How does a nanobody grip a helical surface where exposed hydrophobic side chains sit among acids and lysines? The greasy parts offer something to bury, but covering their charged neighbours costs water that has to be replaced with polar partners. That is the problem posed by this site on a DUF4332 domain-containing protein from Verrucomicrobiaceae.

Target: MQTESLHHIPGITRSQAGLLEASGVKSTEDLAKNHPEKLLRWMTEVNADQRIVRRLPDLNQVAQWINEARSLQPA

Starting nanobody: QVQLVESGGGLVQAGGSLRLSCAASGFTSRIRIAHWYRQAPGKEREWVAAILGRTGFTHYADSVKGRFTISRDNAKNTVYLQMNSLKPEDTAVYYCNVSLLLSGGSYSSYWGQGTQVTVSA

Folding the sequences together gives this model.
Amino acid sequence: MQTESLHHIPGITRSQAGLLEASGVKSTEDLAKNHPEKLLRWMTEVNADQRIVRRLPDLNQVAQWINEARSLQPA
Amino acid sequence: QVQLVESGGGLVQAGGSLRLSCAASGFTSRIRIAHWYRQAPGKEREWVAAILGRTGFTHYADSVKGRFTISRDNAKNTVYLQMNSLKPEDTAVYYCNVSLLLSGGSYSSYWGQGTQVTVSA
């Protein structure tokens, strides 16, 4: 699968990558298609249900991850 | 052995409806989250919808919200995608993906083979 492609995004911990995957974000292409507030709200529900991380990322972190993912996509 | 089999695809006119099924076998517990994805020819795979295994909370891509409904039947280990008001842009192979918690505490996901949905103008 494309778990390794999330490793190209600086600052994503292993547990945060697991939360992203559980949320349906399995690659930088998936991540790039998201909006920060909507994704964080969904990840909050996923984590409340699955308890993957002890602390959710904040909105700024998610926004930075998405911006980096978008910069990795071909033009 | 875990197997997921999608069914319910076909050819339908724009504005029509289809109901996809994803039948899971080889396990009867520990489904954490089920997803639907789709992939149109020449395009990257796109996430469509998800349903949480414990609470039943659902989430949808903006492109399908209000038209598609994900659901599950725990007695049959089956996940459904009800697709209404279909558009030609919905044409794709649809895949289900289920996430399981393995006994070692790691997570794994499994994919079905896909079912073709074609929406004619």
């Amino acid at each position: 699968m494309q778990t390794e492609s999330l490793h190209h995004i600086p600052g994503i911990t292993r547990s945060q990558a697991g939360l992203l995957e559980a949320s349906g974000v399995k690659s930088t292409e998936d991540l790039a298609k998201n909006h920060p507030e909507k994704l964080l709200r969904w990840m909050t529900e996923v984590n409340a249900d699955q308890r993957i991380v002890r602390r959710l990322p904040d909105l700024n972190q998610v926004a930075q991850w998405i911006n980096e993912a978008r910069s990795l996509q071909p033009a | 052995q875990v197997q997921l089999v999608e069914s319910g695809g076909g050819l339908v006119q724009a504005g029509g409806s289809l109901r996809l099924s994803c039948a899971a076998s080889g396990f009867t517990s520990r489904i954490r989250i089920a997803h639907w994805y789709r992939q149109a020819p020449g395009k990257e795979r796109e996430w469509v919808a998800a349903i949480l295994g414990r609470t039943g909370f659902t989430h949808y891509a903006d492109s399908v919200k209000g038209r598609f409904t994900i659901s599950r039947d725990n007695a049959k280990n089956t996940v459904y995608l009800q697709m209404n008001s279909l558009k030609p842009e919905d044409t794709a192979v649809y895949y289900c993906n289920v996430s399981l918690l393995l006994s070692g505490g790691s997570y794994s996901s499994y994919w079905g083979q896909g079912t073709q949905v074609t929406v004619s103008a």

Residues are numbered sequentially along each chain, without an antibody numbering scheme. Every structure and binding effect here is a computational prediction, with no experiment behind it.

At the start, the binder's CDR2 lies along the target helix carrying Trp42, Glu45, Val46 and Asp49. CDR1 meets target Ala22, Ser23 and Gln50, while the framework reaches Gly24, Lys26, Glu29 and Lys38. Each mutant is built from, and compared with, the best design so far: the incumbent.

Q: What does L100Y do in CDR3?

A: The mutant ranks higher and becomes the incumbent. Neither leucine nor tyrosine makes lasting contact with the target here. Elsewhere, binder Arg54 gains backbone hydrogen bonds with target Ala48 and Asp49, and binder Tyr107 bonds to target Gln50. The benefit may be indirect, through how the loops settle.

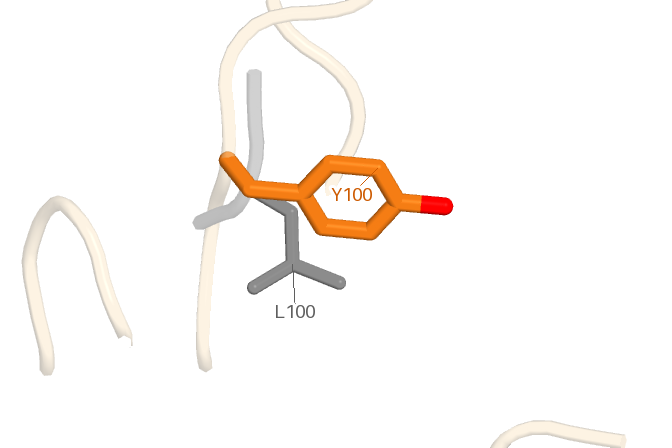
L100Y, with the old side chain gray and the new one orange; target residues, blue in these close-ups, are too distant to appear. Dashes in these pictures mark polar contacts in a single prediction; the text goes by what most predictions agree on, which may be fewer bonds.

Q: How does T55N+N97D, in CDR2 and CDR3, compare?

A: It ranks far lower. Binder Asp97 turns a hydrogen bond with target Lys26 into a salt bridge, but Asn55 only grazes target Asp49, which Thr55 held through backbone and side chain. The recently gained bonds from binder Arg54 and Tyr107 vanish too. Pairing opposite charges does not ensure a better design, though the blame cannot be divided.

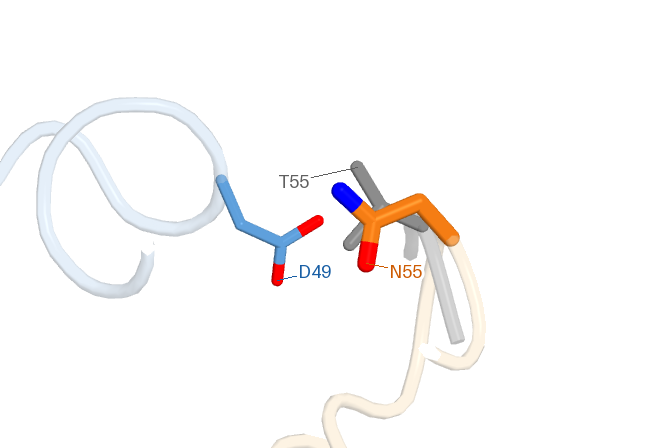
T55N beside target Asp49.

Q: What about A34V+S99W, in CDR1 and CDR3?

A: This pair ranks higher and is carried forward. Binder Ser99 had no regular partner, whereas Trp99 spreads over target Glu21, Ala22, Gln50 and Ile52. Binder Tyr107 also trades Gln50 for Gly18 and Glu21. Position 34 stays off the target, so the broad ring covering unused surface is the likelier explanation, although neither change is tested alone.

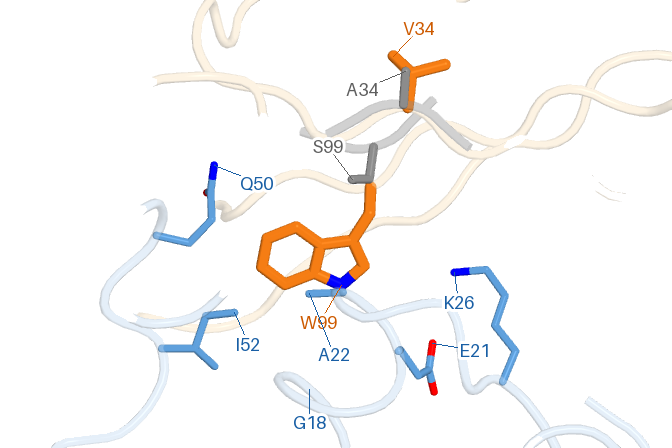
S99W and A34V, with target Gly18, Glu21, Ala22, Lys26, Gln50 and Ile52.

Q: Where does H59L+S109A, in CDR2 and CDR3, land?

A: Far lower than the incumbent. Binder Leu59 still touches target Trp42, but without histidine's flat, polar ring. Ala109 loses serine's faint contact with target Lys26, and framework Arg45 lets go of target Asp30 and Lys33. Merely keeping a hydrophobic contact with Trp42 is apparently not enough.

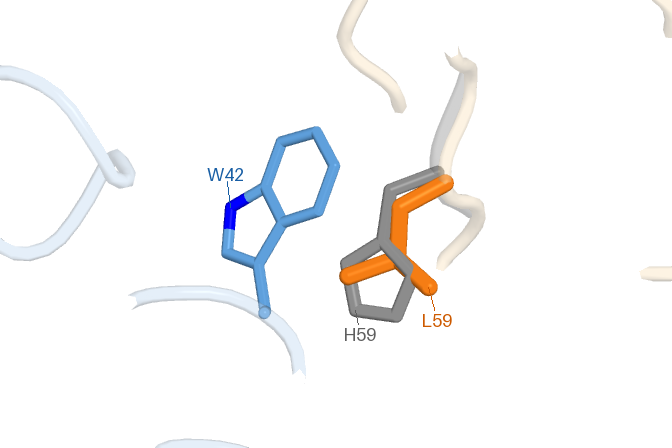
H59L next to target Trp42.

Q: What happens with A50V alone, in CDR2?

A: The design ranks far lower. Like alanine, valine rests against target Trp42, and binder Leu101 even gains contact with target Gln50. The contacts do not explain the drop; possibly a branched side chain is awkward in a space that suits a methyl group.

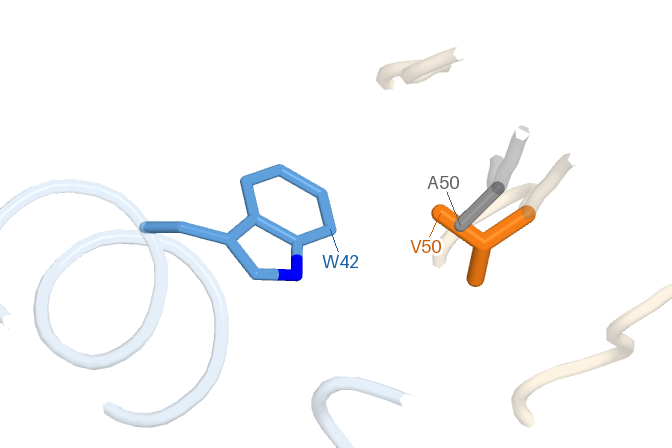
A50V against target Trp42.

Q: And rewriting CDR2 with L52S+R54A+T55F+F57V?

A: This mutant ranks far lower, and its position on the target is uncertain. In the incumbent, binder Leu52 and Phe57 cover target Trp42 and Glu45, while Arg54 and Thr55 hydrogen-bond to Asp49. Shrinking the hydrophobic pair while removing the polar side chains plausibly undoes both kinds of grip.

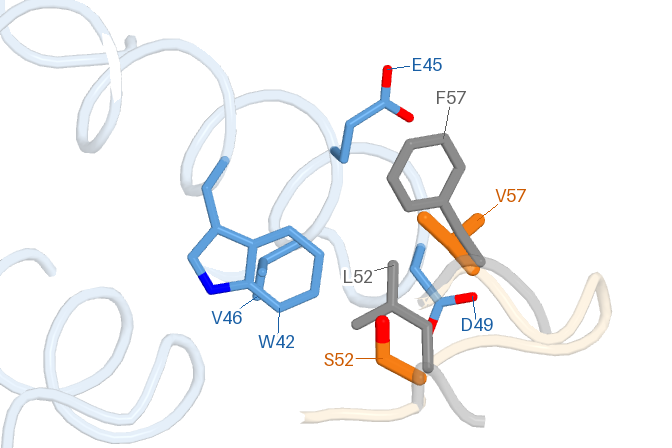
L52S and F57V laid onto the earlier pose, with target Trp42, Glu45, Val46 and Asp49.

Q: How does G53L+T55S+G56S+S108G, mostly in CDR2, fare?

A: It ranks higher and takes over as incumbent. Binder positions 53 and 55 give up their hydrogen bonds to target Asp49, and positions 56 and 108 remain off the target. Framework salt bridges to target Asp30 and Lys33 also go, as does binder Ile33's contact with Gln50. These losses cannot explain a gain. Replacing two flexible glycines might steady CDR2, but no change is isolated.

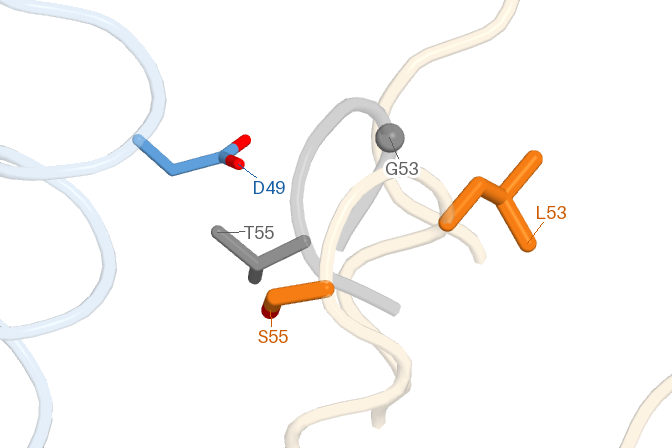
T55S and G53L near target Asp49.

Q: What comes of L53S+S55N+W99R+L101R, across CDR2 and CDR3?

A: It ranks lower, and the binder shifts. Binder Arg99 hydrogen-bonds to target Gln50 and keeps Ala22, but loses tryptophan's contact with Ile52. Asn55 bonds to target Glu45 and binder Arg32 pairs with Asp49, while Ser53 and Arg101 find no stable partner. The new polar links may not repay the lost aromatic cover and altered fit.

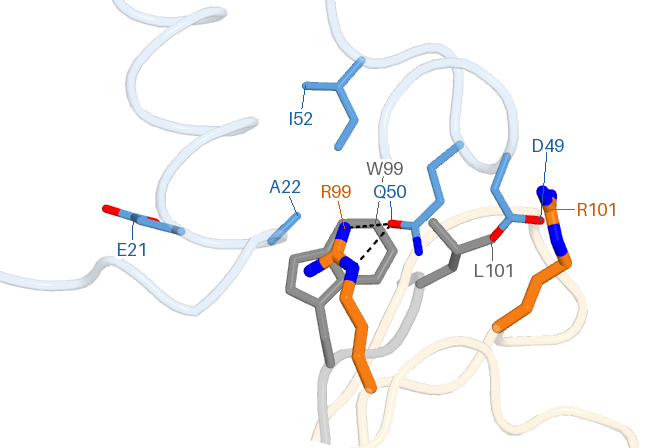
W99R and L101R, with target Glu21, Ala22, Asp49, Gln50 and Ile52.

Q: What do the prolines of A50P+L101P do in CDR2 and CDR3?

A: They leave the design ranking lower. Binder Pro50 still meets target Trp42, Pro101 still skims Gln50, and salt bridges form elsewhere with target Asp30 and Asp49. Nothing in those contacts explains the decline, which may reflect proline's constraints on the backbone.

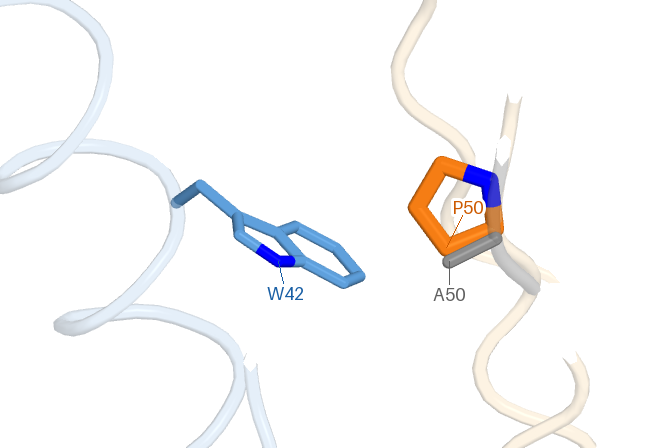
A50P beside target Trp42.

Q: What is the effect of S55P by itself, in CDR2?

A: A far lower rank. Serine's light touch on target Asp49 disappears, as does binder Tyr60's backbone hydrogen bond to target Lys38, although binder Ile33 gains Val46. Proline has a rigid ring and no backbone NH, so it may reshape the loop. Even a position with little direct contact can matter.

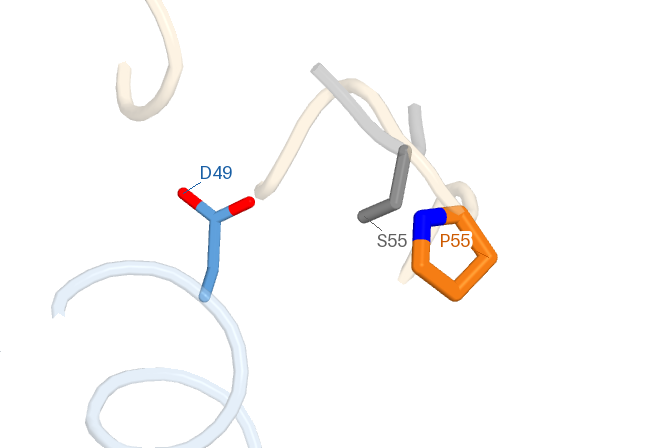
S55P near target Asp49.

Q: How about R32Q+S55P+F57V+Y107W, spanning the three CDRs?

A: This set ranks far lower, with no dependable placement on the target. It repeats the unfavorable proline, shrinks binder Phe57 over target Trp42 and Glu45, and replaces Arg32 beside target Gln50. Binder Tyr107 has no persistent contact in the incumbent, and the effect of tryptophan there cannot be separated out.

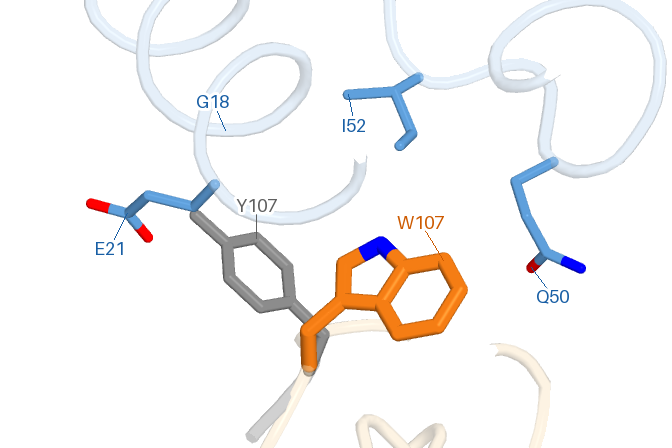
Y107W laid onto the earlier pose, with target Gly18, Glu21, Gln50 and Ile52.

Q: What follows from R54K+H59T in CDR2?

A: The mutant ranks far lower, and the model cannot settle how it docks. Binder Arg54 had bonded to the backbone of target Asp49, and His59 lay against Lys38 and Trp42. Lysine keeps the charge but loses arginine's broad hydrogen-bonding group, while threonine is short and ringless. Either could be responsible.

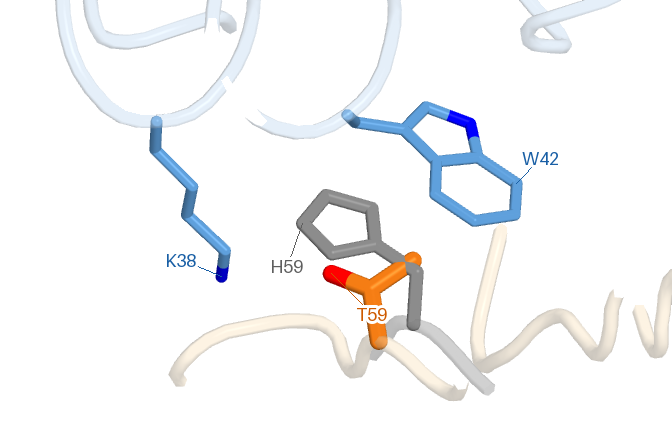
H59T with target Lys38 and Trp42.

Q: Where does L52H+H59M+N97Q+W99N, in CDR2 and CDR3, stand?

A: It ranks far lower, with an unreliable predicted complex. Polar residues replace binder Leu52 and Trp99, which covered target Val46 and Ile52 respectively. His59 loses its ring, and Asn97, the partner of target Lys26, is lengthened. Lost hydrophobic cover is a reasonable suspect among several.

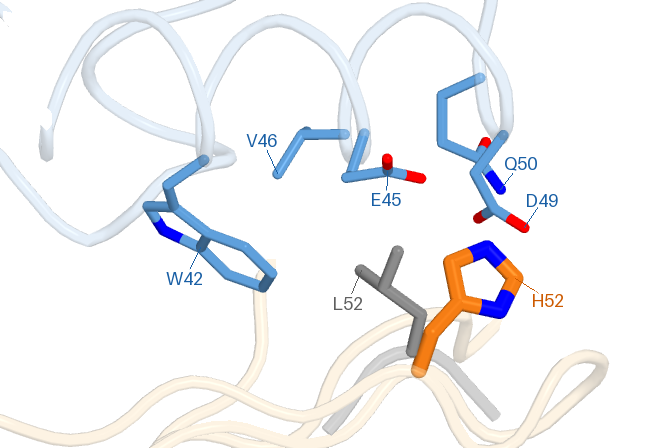
L52H laid onto the earlier pose, with target Trp42, Glu45, Val46, Asp49 and Gln50.

Q: And H59Y on its own, in CDR2?

A: Tyrosine ranks far lower and leaves the binding geometry in doubt. Binder His59 sits against target Lys38 and Trp42, and aromatic character alone evidently cannot replace it. Together with the leucine, threonine and methionine mutants, this suggests a need for histidine's particular size and polarity.

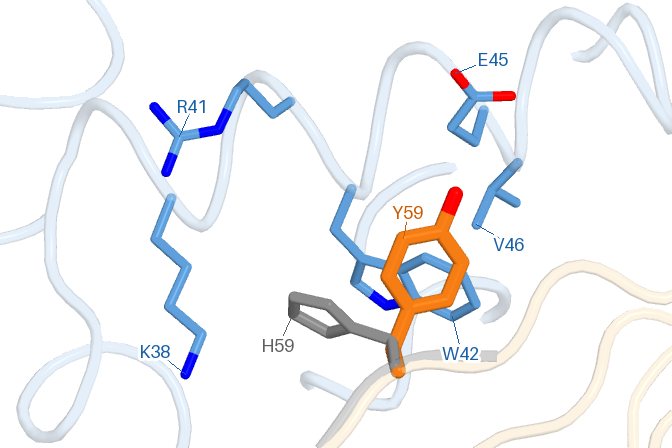
H59Y laid onto the earlier pose, with target Lys38, Arg41, Trp42, Glu45 and Val46.

Q: What does A50M+L101V+Y107H+S109Y bring to CDR2 and CDR3?

A: The combination ranks far lower. Binder Met50 reaches target Ser23 as well as Trp42, and Tyr109 hydrogen-bonds to Glu21; Val101 and His107 add little. Meanwhile, binder Tyr37 stops nestling against target Gly24, and Asn97 loses its bond to Lys26. The added bulk may push established contacts apart.

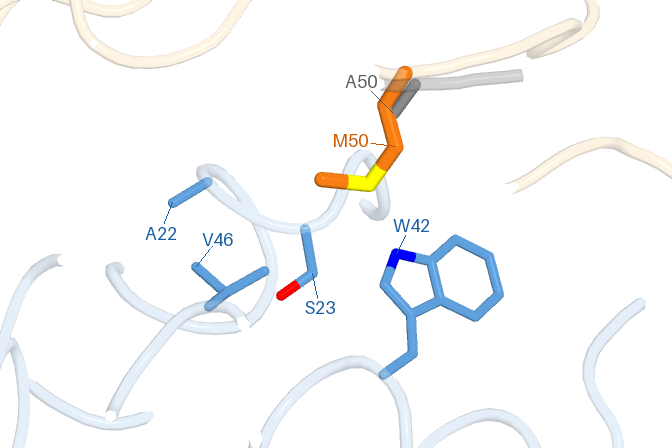
A50M among target Ala22, Ser23, Trp42 and Val46.

Q: How does R32W+W99F+Y107E+S109N, in CDR1 and CDR3, turn out?

A: It ranks lower. Binder Phe99 touches target Glu21 and Ala22 but misses Gln50 and Ile52, and Trp32 only brushes Gln50, where arginine lay closely. Glu107 finds no partner and Asn109 remains marginal. Binder Arg45 regains its salt bridge to target Asp30, but thinner cover around Gln50 and Ile52 probably counts for more.

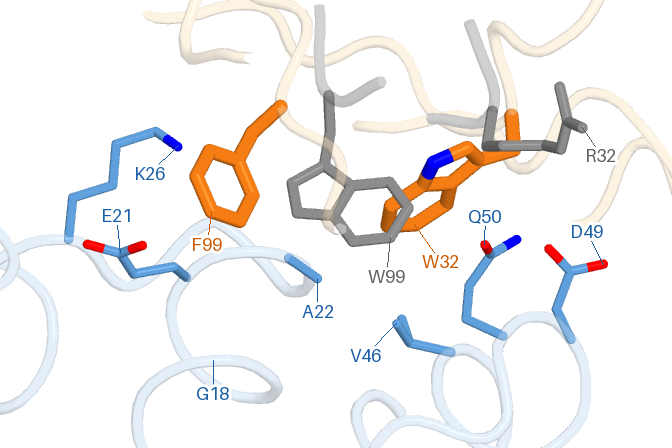
W99F and R32W, with target Gly18, Glu21, Ala22, Lys26, Val46, Asp49 and Gln50.

Q: What about I33F+S55N+F57W+S109T, across the three CDRs?

A: The result ranks far lower, and no trustworthy arrangement emerges. Binder Ile33 had fitted against target Ala22, and Phe57 against Trp42 and Glu45. Enlarging both may overfill the interface, though the changes at 55 and 109 could contribute.

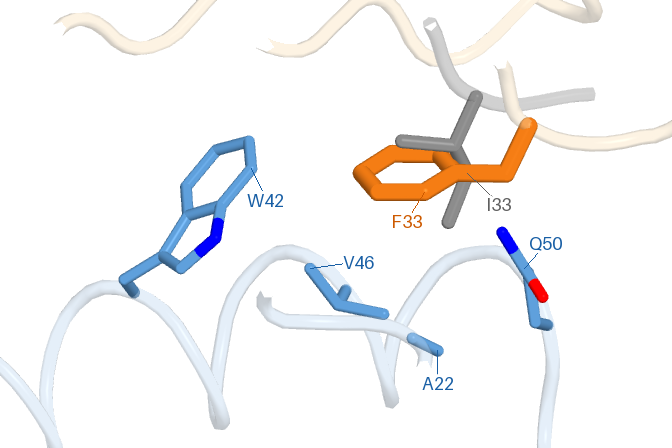
I33F with target Ala22, Trp42, Val46 and Gln50.

The best design overall carries A34V+G53L+T55S+G56S+S99W+L100Y+S108G. It ranks far higher than the starting nanobody, and its interface is predicted with confidence.

Final nanobody: QVQLVESGGGLVQAGGSLRLSCAASGFTSRIRIVHWYRQAPGKEREWVAAILLRSSFTHYADSVKGRFTISRDNAKNTVYLQMNSLKPEDTAVYYCNVWYLLSGGSYGSYWGQGTQVTVSA

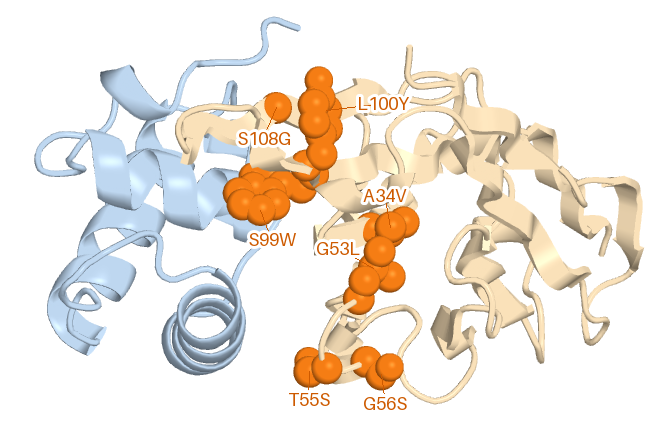
The final complex, target pale blue and binder pale orange, with side chains that differ from the start shown as orange spheres.

So what does this target want? The predictions favor closely fitted cover for target Trp42 and its helix: on the binder, a small Ala50, hydrophobic Leu52 and Phe57, and the compact polar ring of His59. They also favor a broad Trp99 spanning target Ala22, Gln50 and Ile52, flanked by aliphatic Ile33 on Ala22 and the long Arg32 along Gln50. Of these preferences, only those at 50 and 59 rest on single changes.

Polar contacts complete the modelled interface. Binder His35, Tyr37 and Arg54 hydrogen-bond to the target backbone at Ala22, Gly24 and Asp49. Binder Asn97 and Trp111 meet target Lys26, while Tyr60 and Asp62 hold Lys38. Away from direct contact, tyrosine is favored over leucine at binder position 100.

The predictions argue against extra bulk at binder position 50, replacing His59, proline at 55, and probably smaller or more polar residues at 52 and 99. Extra salt bridges are a poor guide here, since several lower-ranking mutants gain them while the best design sheds some.